# Reshaping a minibinder against a DUF7793 protein

The surface to be covered lies on a DUF7793 domain-containing protein from Allomuricauda. Its helices present aromatic and aliphatic side chains, and the neighbouring loops carry several charged ones. Our binder is a 68-residue miniprotein that meets it with two helices and their connecting loop.

Target sequence: MKKHVENDMASMWLENEILFFSWKKEVDLDLSIAQRIVGDRLQLQQGKDYPVLCNLNGLRSVEKDAWCYLVGEGSELIKAIALVYSTPLEYALSQYFKKRMSSIPTQVFGEQSEAKEFLLHSN

Starting binder: QKKKKGMSSSQQKKKKKKEKKKRIKRLKRLIKMFSDFLMDPGAFTPADQKLARRLKDEARERLKKALQ

Computed backbone of the complex, before any changes:
Amino acid sequence: MKKHVENDMASMWLENEILFFSWKKEVDLDLSIAQRIVGDRLQLQQGKDYPVLCNLNGLRSVEKDAWCYLVGEGSELIKAIALVYSTPLEYALSQYFKKRMSSIPTQVFGEQSEAKEFLLHSN
Amino acid sequence: QKKKKGMSSSQQKKKKKKEKKKRIKRLKRLIKMFSDFLMDPGAFTPADQKLARRLKDEARERLKKALQ
């Protein structure tokens, strides 16, 4: 049975011991939004670590404070991160995030199937 | 019975101006973000730096157009 959390901006759910995240619309990500997303993620996880598959489609920009939050405090209870991009902008954002994320295995993919394989081997 | 609500010419101009302001704000945010990326020592490979610089330049050109 899947657990699912959804609002007007994003959807996240648990499936096969992976936490999936996707945007529902185009988002300019600031600290307030990042804190809300992380809060919802932690509620969904109920104290258990998960690998995260983050689909970046829809992400338009990320403010500096949101970056700092997501790579630090906002990465709580994440085992590994697979970032899935569809555009050159999303690729650049994902590479920057990967470089800044020092303590959690993080990789960038152009296809969701490859991202899933990475996360399965990171257990 | 369905009511048709159309925007007046003045309301259409106002909405278009508001959308333009939002686009300008987003473009300025992207330029700042890529400037920060490029100034972060060791953050990107040379290939990734070239991409970030290209995306920054593209946002600058779009901003220039939007301000005209």

Every structure and outcome here is a computed prediction, and real binding may differ. Each step makes swaps in the parent, the best design so far.

## Step 1: Asp40Tyr and Asp48Asn

Binder Asp40, in the loop, grazes target Tyr96, while Asp48, in the second helix, hydrogen-bonds to target Tyr91. With both swaps in place, predicted affinity falls sharply. No reliable pose emerges, so we cannot inspect new contacts. Added bulk in the loop or a weakened hydrogen bond could be responsible.

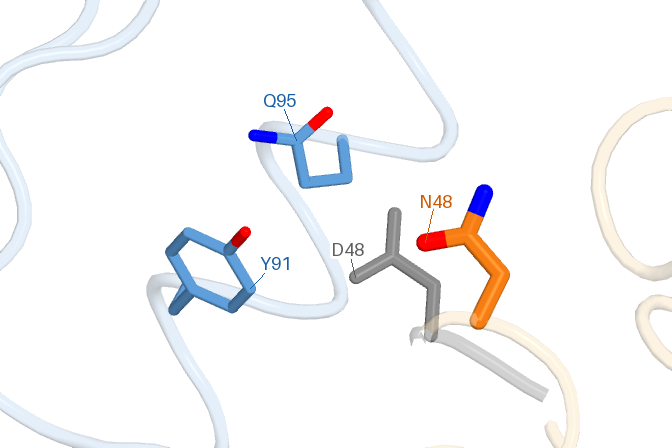
Asp48Asn laid onto the parent's pose near target Tyr91 and Gln95, with the old side chain gray, the new one orange and target residues blue. The close-ups each come from a single predicted structure, whose polar contacts are dashed; the description keeps to bonds found in a majority of the models.

## Step 2: Asp36Glu and Leu55Asn

Binder Asp36 brushes target Tyr96, and Leu55 lightly touches target Pro88, Leu89 and Ala92. Given these swaps, the model expects greatly diminished binding. The variant has no dependable placement. A polar amide may suit that nonpolar patch poorly, though the longer acid could contribute too.

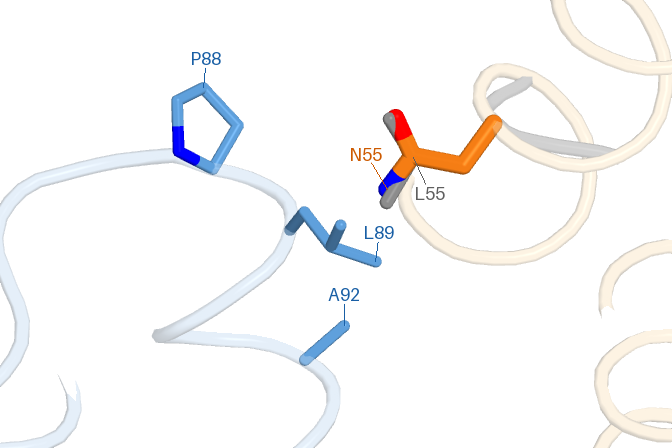
Leu55Asn laid onto the parent's pose beside target Pro88, Leu89 and Ala92.

## Step 3: Arg26Thr and Phe44Leu

Binder Arg26, in the first helix, lies against target Asp28 and Arg60, close to the latter's positive charge. Phe44, in the loop, rests on target Gln95 and Tyr96. The swaps leave a stronger predicted binder, which becomes the parent.

Thr26 keeps both neighbours and hydrogen-bonds to Asp28, while Leu44 retains only Tyr96. Elsewhere, binder Leu30, Met33 and Leu51 gain packing, though Asp48 loses its hydrogen bond and Arg29 its packing on target Glu63. Relief of charge repulsion is a plausible reason, but either swap may contribute.

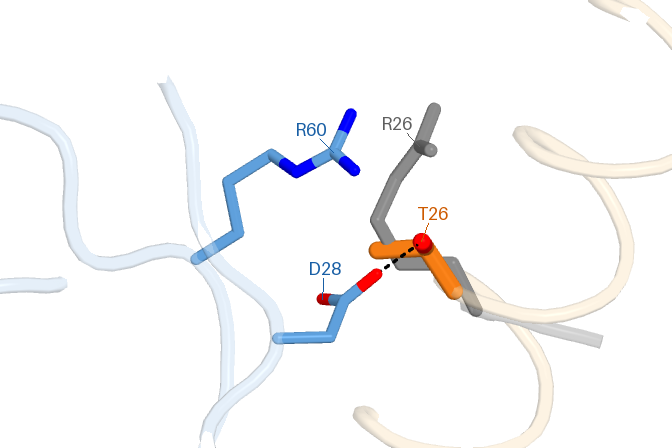
Arg26Thr beside target Asp28 and Arg60.

## Step 4: Leu51Phe and Leu55Ile

In the binder's second helix, Leu51 sits on target Tyr91 and Ala92, and Leu55 on target Pro88. Against the parent, this variant loses heavily on predicted affinity. The model cannot place it with confidence. Both replacements are hydrophobic, so shape may be the issue: phenylalanine is larger, and isoleucine branches nearer the backbone.

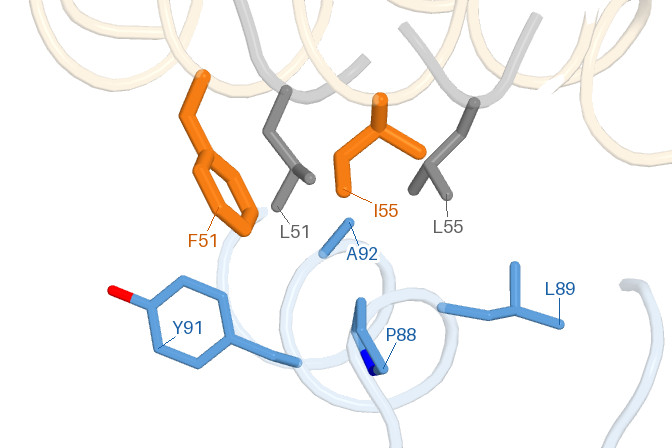
Leu51Phe and Leu55Ile near target Pro88, Leu89, Tyr91 and Ala92.

## Step 5: Arg29Ser and Leu55Phe

Binder Arg29 forms salt bridges with target Asp28 and Glu63, and Leu55 touches target Pro88. For predicted binding, the pair is harmful. The pose changes: Phe55 reaches both Pro88 and target Tyr91, but Ser29 makes no lasting contact. The extra aromatic packing may not repay the lost salt bridges, or may itself displace the binder.

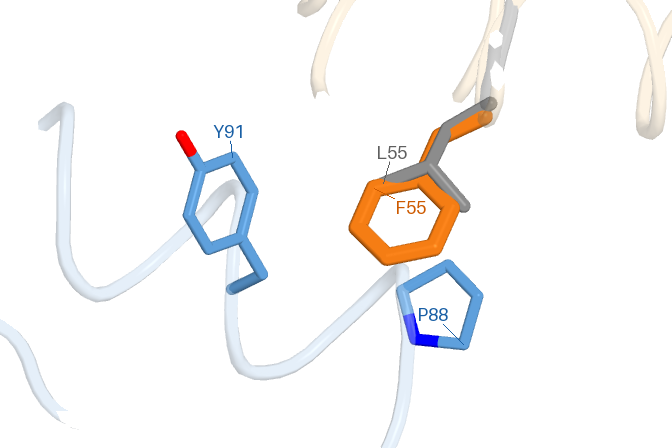
Leu55Phe near target Pro88 and Tyr91, with the old binder laid onto the new pose.

## Step 6: Asp40Lys and Leu51Tyr

In this parent, binder Asp40 hydrogen-bonds to target Tyr96 and pairs with target Arg100. Leu51 contacts target Tyr91 and Ala92. When you make both swaps, modelled affinity drops steeply. No trustworthy pose results. Lysine would put a positive charge near Arg100, and tyrosine may be too bulky at position 51.

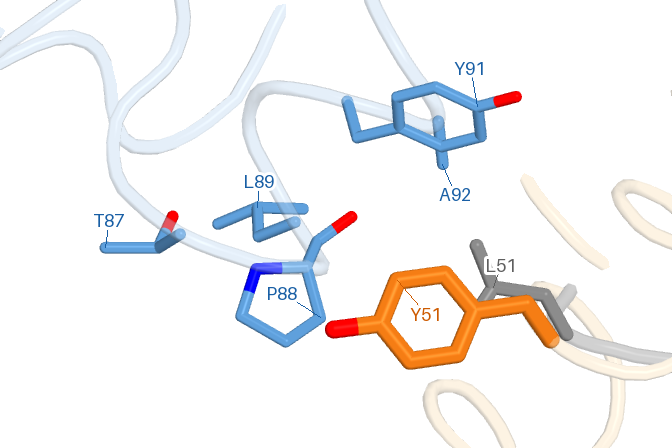
Leu51Tyr laid onto the parent's pose near target Pro88, Tyr91 and Ala92.

## Step 7: Lys25Arg and Leu30Gln

Binder Lys25 has no stable contact with the target, while Leu30 lies against target Ser61 and Leu89. Given these swaps, the model expects greatly improved binding, and both are carried into the new parent.

Gln30 still touches Leu89 and hydrogen-bonds to the backbone of target Arg60. Arg25 stays uninvolved, and binder Arg29 loses its salt bridge to target Asp28. Glutamine seems suited to this border, offering methylenes to a nonpolar neighbour and an amide to the loop, although the two swaps are not tested separately.

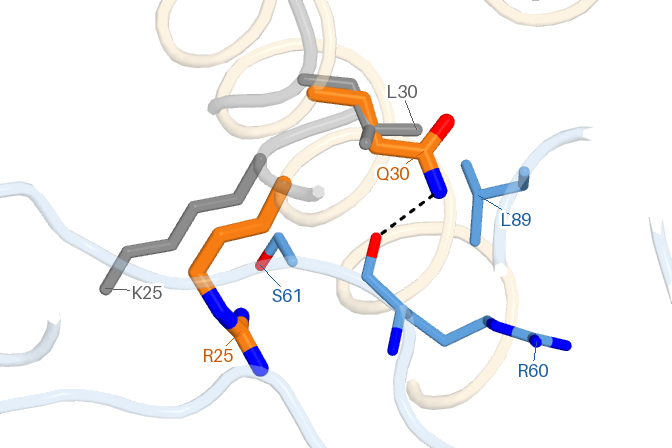
Leu30Gln and Lys25Arg, with target Arg60, Ser61 and Leu89.

## Step 8: Gln30Ala and Phe34Ala

Binder Gln30 bonds to the backbone of target Arg60 and touches target Leu89, while Phe34 covers Leu89 and target Ala92. The swaps leave a far weaker predicted binder, with no credible pose. Alanine is probably too short to supply either the hydrogen bond or the packing, and we cannot apportion the loss.

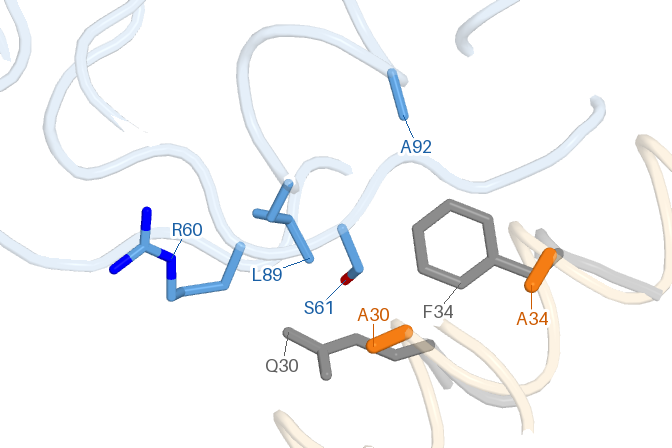
Gln30Ala and Phe34Ala laid onto the parent's pose near target Arg60, Ser61, Leu89 and Ala92.

## Step 9: Gln11Glu and Lys17Ala

Binder Gln11 and Lys17 sit early in the first helix, clear of the target. The variant roughly ties with the parent on predicted affinity. Neither replacement makes contact, which probably explains why the charge changes matter so little. The parent stays.

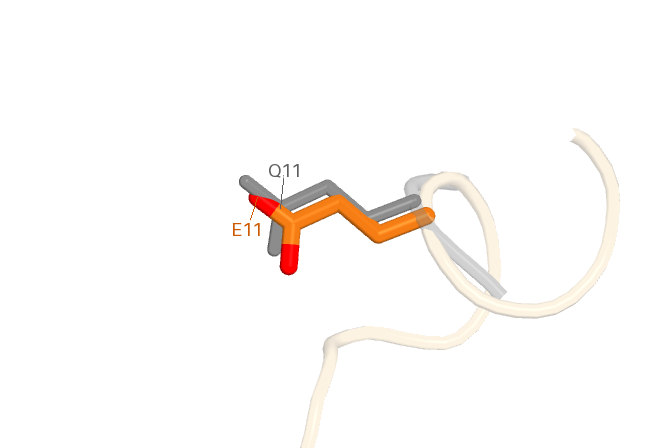
Gln11Glu, with no target residue close enough to draw.

## Step 10: Arg29Lys and Asp36Ala

Binder Arg29 leans on target Asp28 and forms a salt bridge with target Glu63, while Asp36 now has no steady partner. For modelled binding, the swaps are largely inconsequential and are not kept. Lys29 reproduces both interactions, suggesting that either long, positive side chain serves. Ala36 makes no lasting contact.

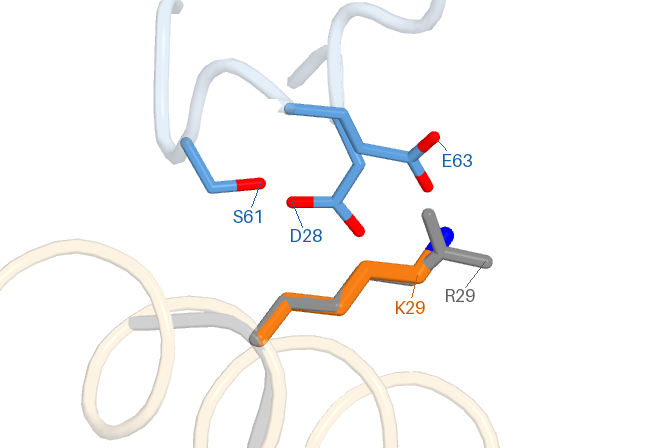
Arg29Lys near target Asp28, Ser61 and Glu63.

## Step 11: Met7Leu and Lys20Arg

Neither binder Met7, in the N-terminal loop, nor Lys20, in the first helix, engages the target. With these swaps, predicted affinity holds about level. The new side chains also stay out of the interface, and the parent is unchanged.

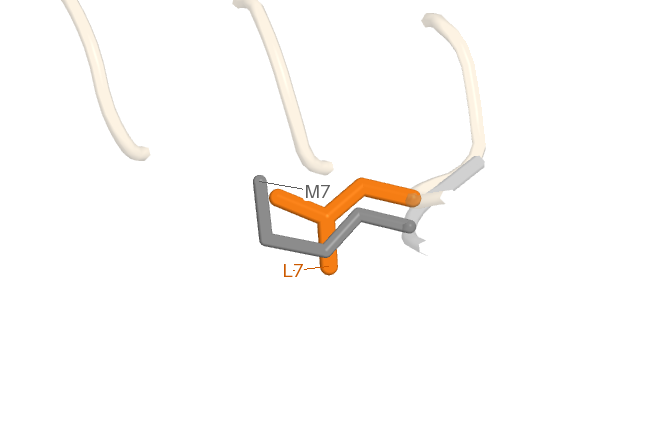
Met7Leu, with no target residue near enough to show.

## Step 12: Met33His and Leu51Ala

Binder Met33 nestles against target Ser61, Val62 and Leu93, and Leu51 against target Tyr91 and Ala92. Here the model expects severely diminished binding and finds no convincing pose. Histidine is more polar and less flexible than methionine, while alanine removes packing. With the earlier aromatic swaps, this hints that position 51 needs a particular size, though each had an accompanying change.

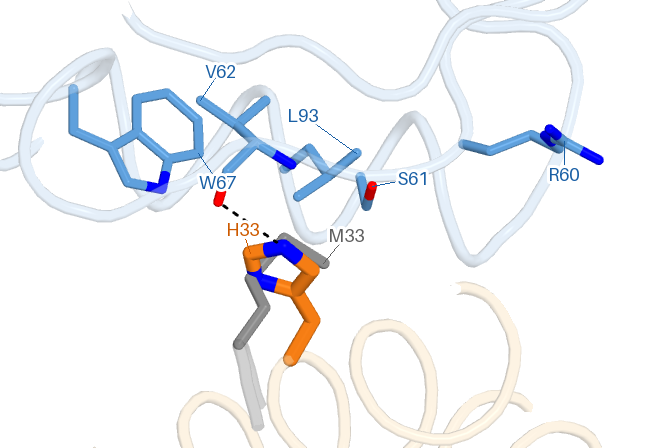
Met33His laid near target Ser61, Val62, Trp67 and Leu93.

## Step 13: Lys18Glu and Arg29Lys

Binder Lys18 has no target partner, whereas Arg29 meets target Asp28 and Glu63. The swaps leave a binder predicted to be about equally good, so the parent stands. Lys29 again preserves the packing and salt bridge, and Glu18 seems too remote for its reversed charge to matter.

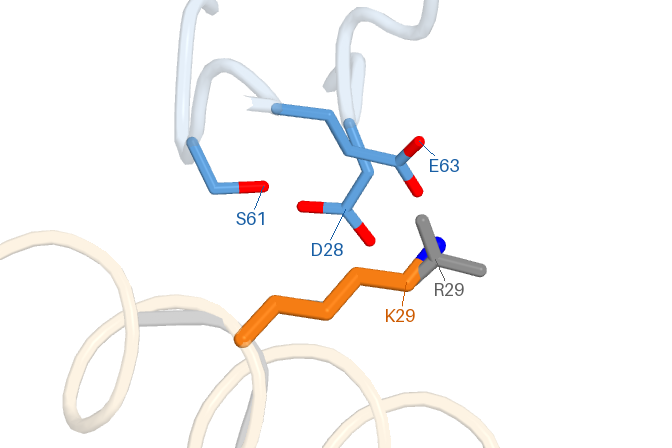
Arg29Lys beside target Asp28, Ser61 and Glu63.

## Step 14: Lys32Val and Ala52Val

Binder Lys32, in the first helix, and Ala52, in the second, both lack steady target contacts. On predicted affinity, the variant about matches the parent and does not replace it. Val32 touches nothing on the target, and Val52 only skims target Ala92, apparently too lightly to help.

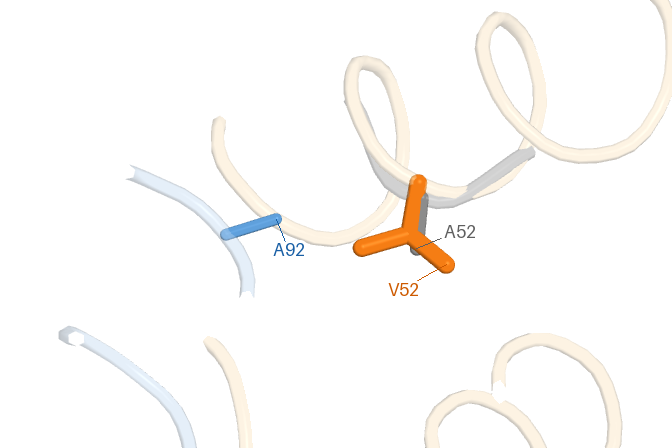
Ala52Val near target Ala92.

## Step 15: Arg29Lys and Lys65Ala

Binder Arg29 contacts target Asp28 and Glu63, while Lys65, late in the second helix, lies outside the interface. For computed binding, the pair makes little difference and is set aside. Lys29 once more takes over arginine's contacts, and Ala65 gains none.

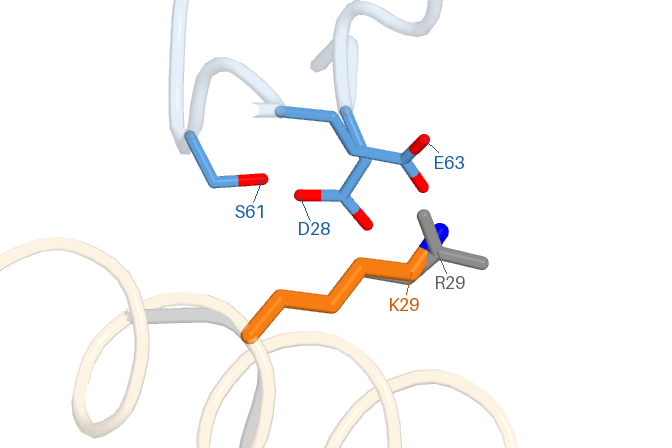
Arg29Lys with target Asp28, Ser61 and Glu63.

## Step 16: Thr26His and Phe37Tyr

Binder Thr26 hydrogen-bonds to target Asp28 and touches target Arg60. Phe37 sits among target Trp67, Leu93 and Tyr96. When you introduce both swaps, predicted affinity falls.

His26 keeps threonine's contacts, Tyr37 keeps its packing and adds a hydrogen bond to Trp67, and binder Arg25 gains a salt bridge with Asp28. These contacts do not explain the loss. Burying a hydroxyl or accommodating histidine's ring might cost more than the new bonds return.

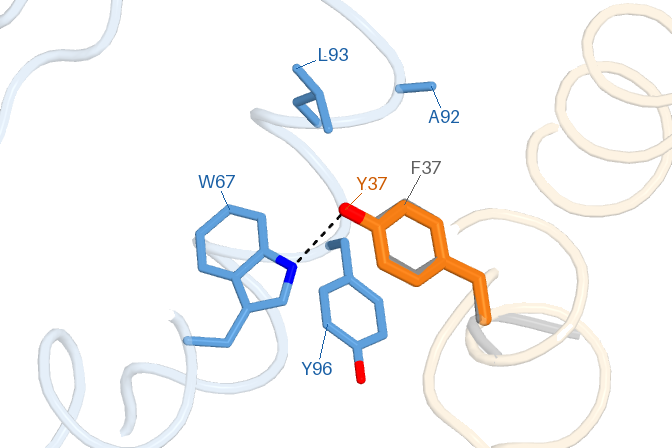
Phe37Tyr among target Trp67, Ala92, Leu93 and Tyr96.

## The resulting design

The best design comes from step 7 and carries Lys25Arg, Arg26Thr, Leu30Gln and Phe44Leu. Its interface is confidently modelled, and it is predicted to bind far better than the start.

Final binder: QKKKKGMSSSQQKKKKKKEKKKRIRTLKRQIKMFSDFLMDPGALTPADQKLARRLKDEARERLKKALQ

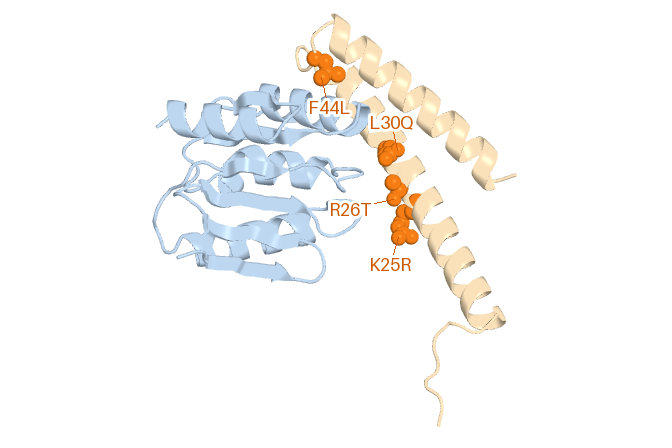
The final complex, with the target pale blue, the binder pale orange and side chains that differ from the start as orange spheres.

## What this target wants

Because swaps come in pairs, preferences at single positions remain inferences. The predictions favor a hydrophobic centre: flexible binder Met33 against target Val62 and Leu93, Phe34 over Leu89 and Ala92, and Phe37 among Trp67, Leu93 and Tyr96. Leucines at binder positions 51 and 55 cover the target from Pro88 to Ala92, and binder Asp40 and Leu44 meet target Tyr96.

At the polar edge, they favor a small, neutral hydrogen-bonding residue at binder position 26 for target Asp28, arginine or lysine at 29 for Glu63, and glutamine at 30 for the Arg60 backbone.

They argue against placing positive charge beside target Arg60 or Arg100, resizing the second helix's contact leucines, and trimming or adding polarity to the hydrophobic centre. The changes tried away from the interface offer little, and extra contacts alone do not ensure better predicted binding.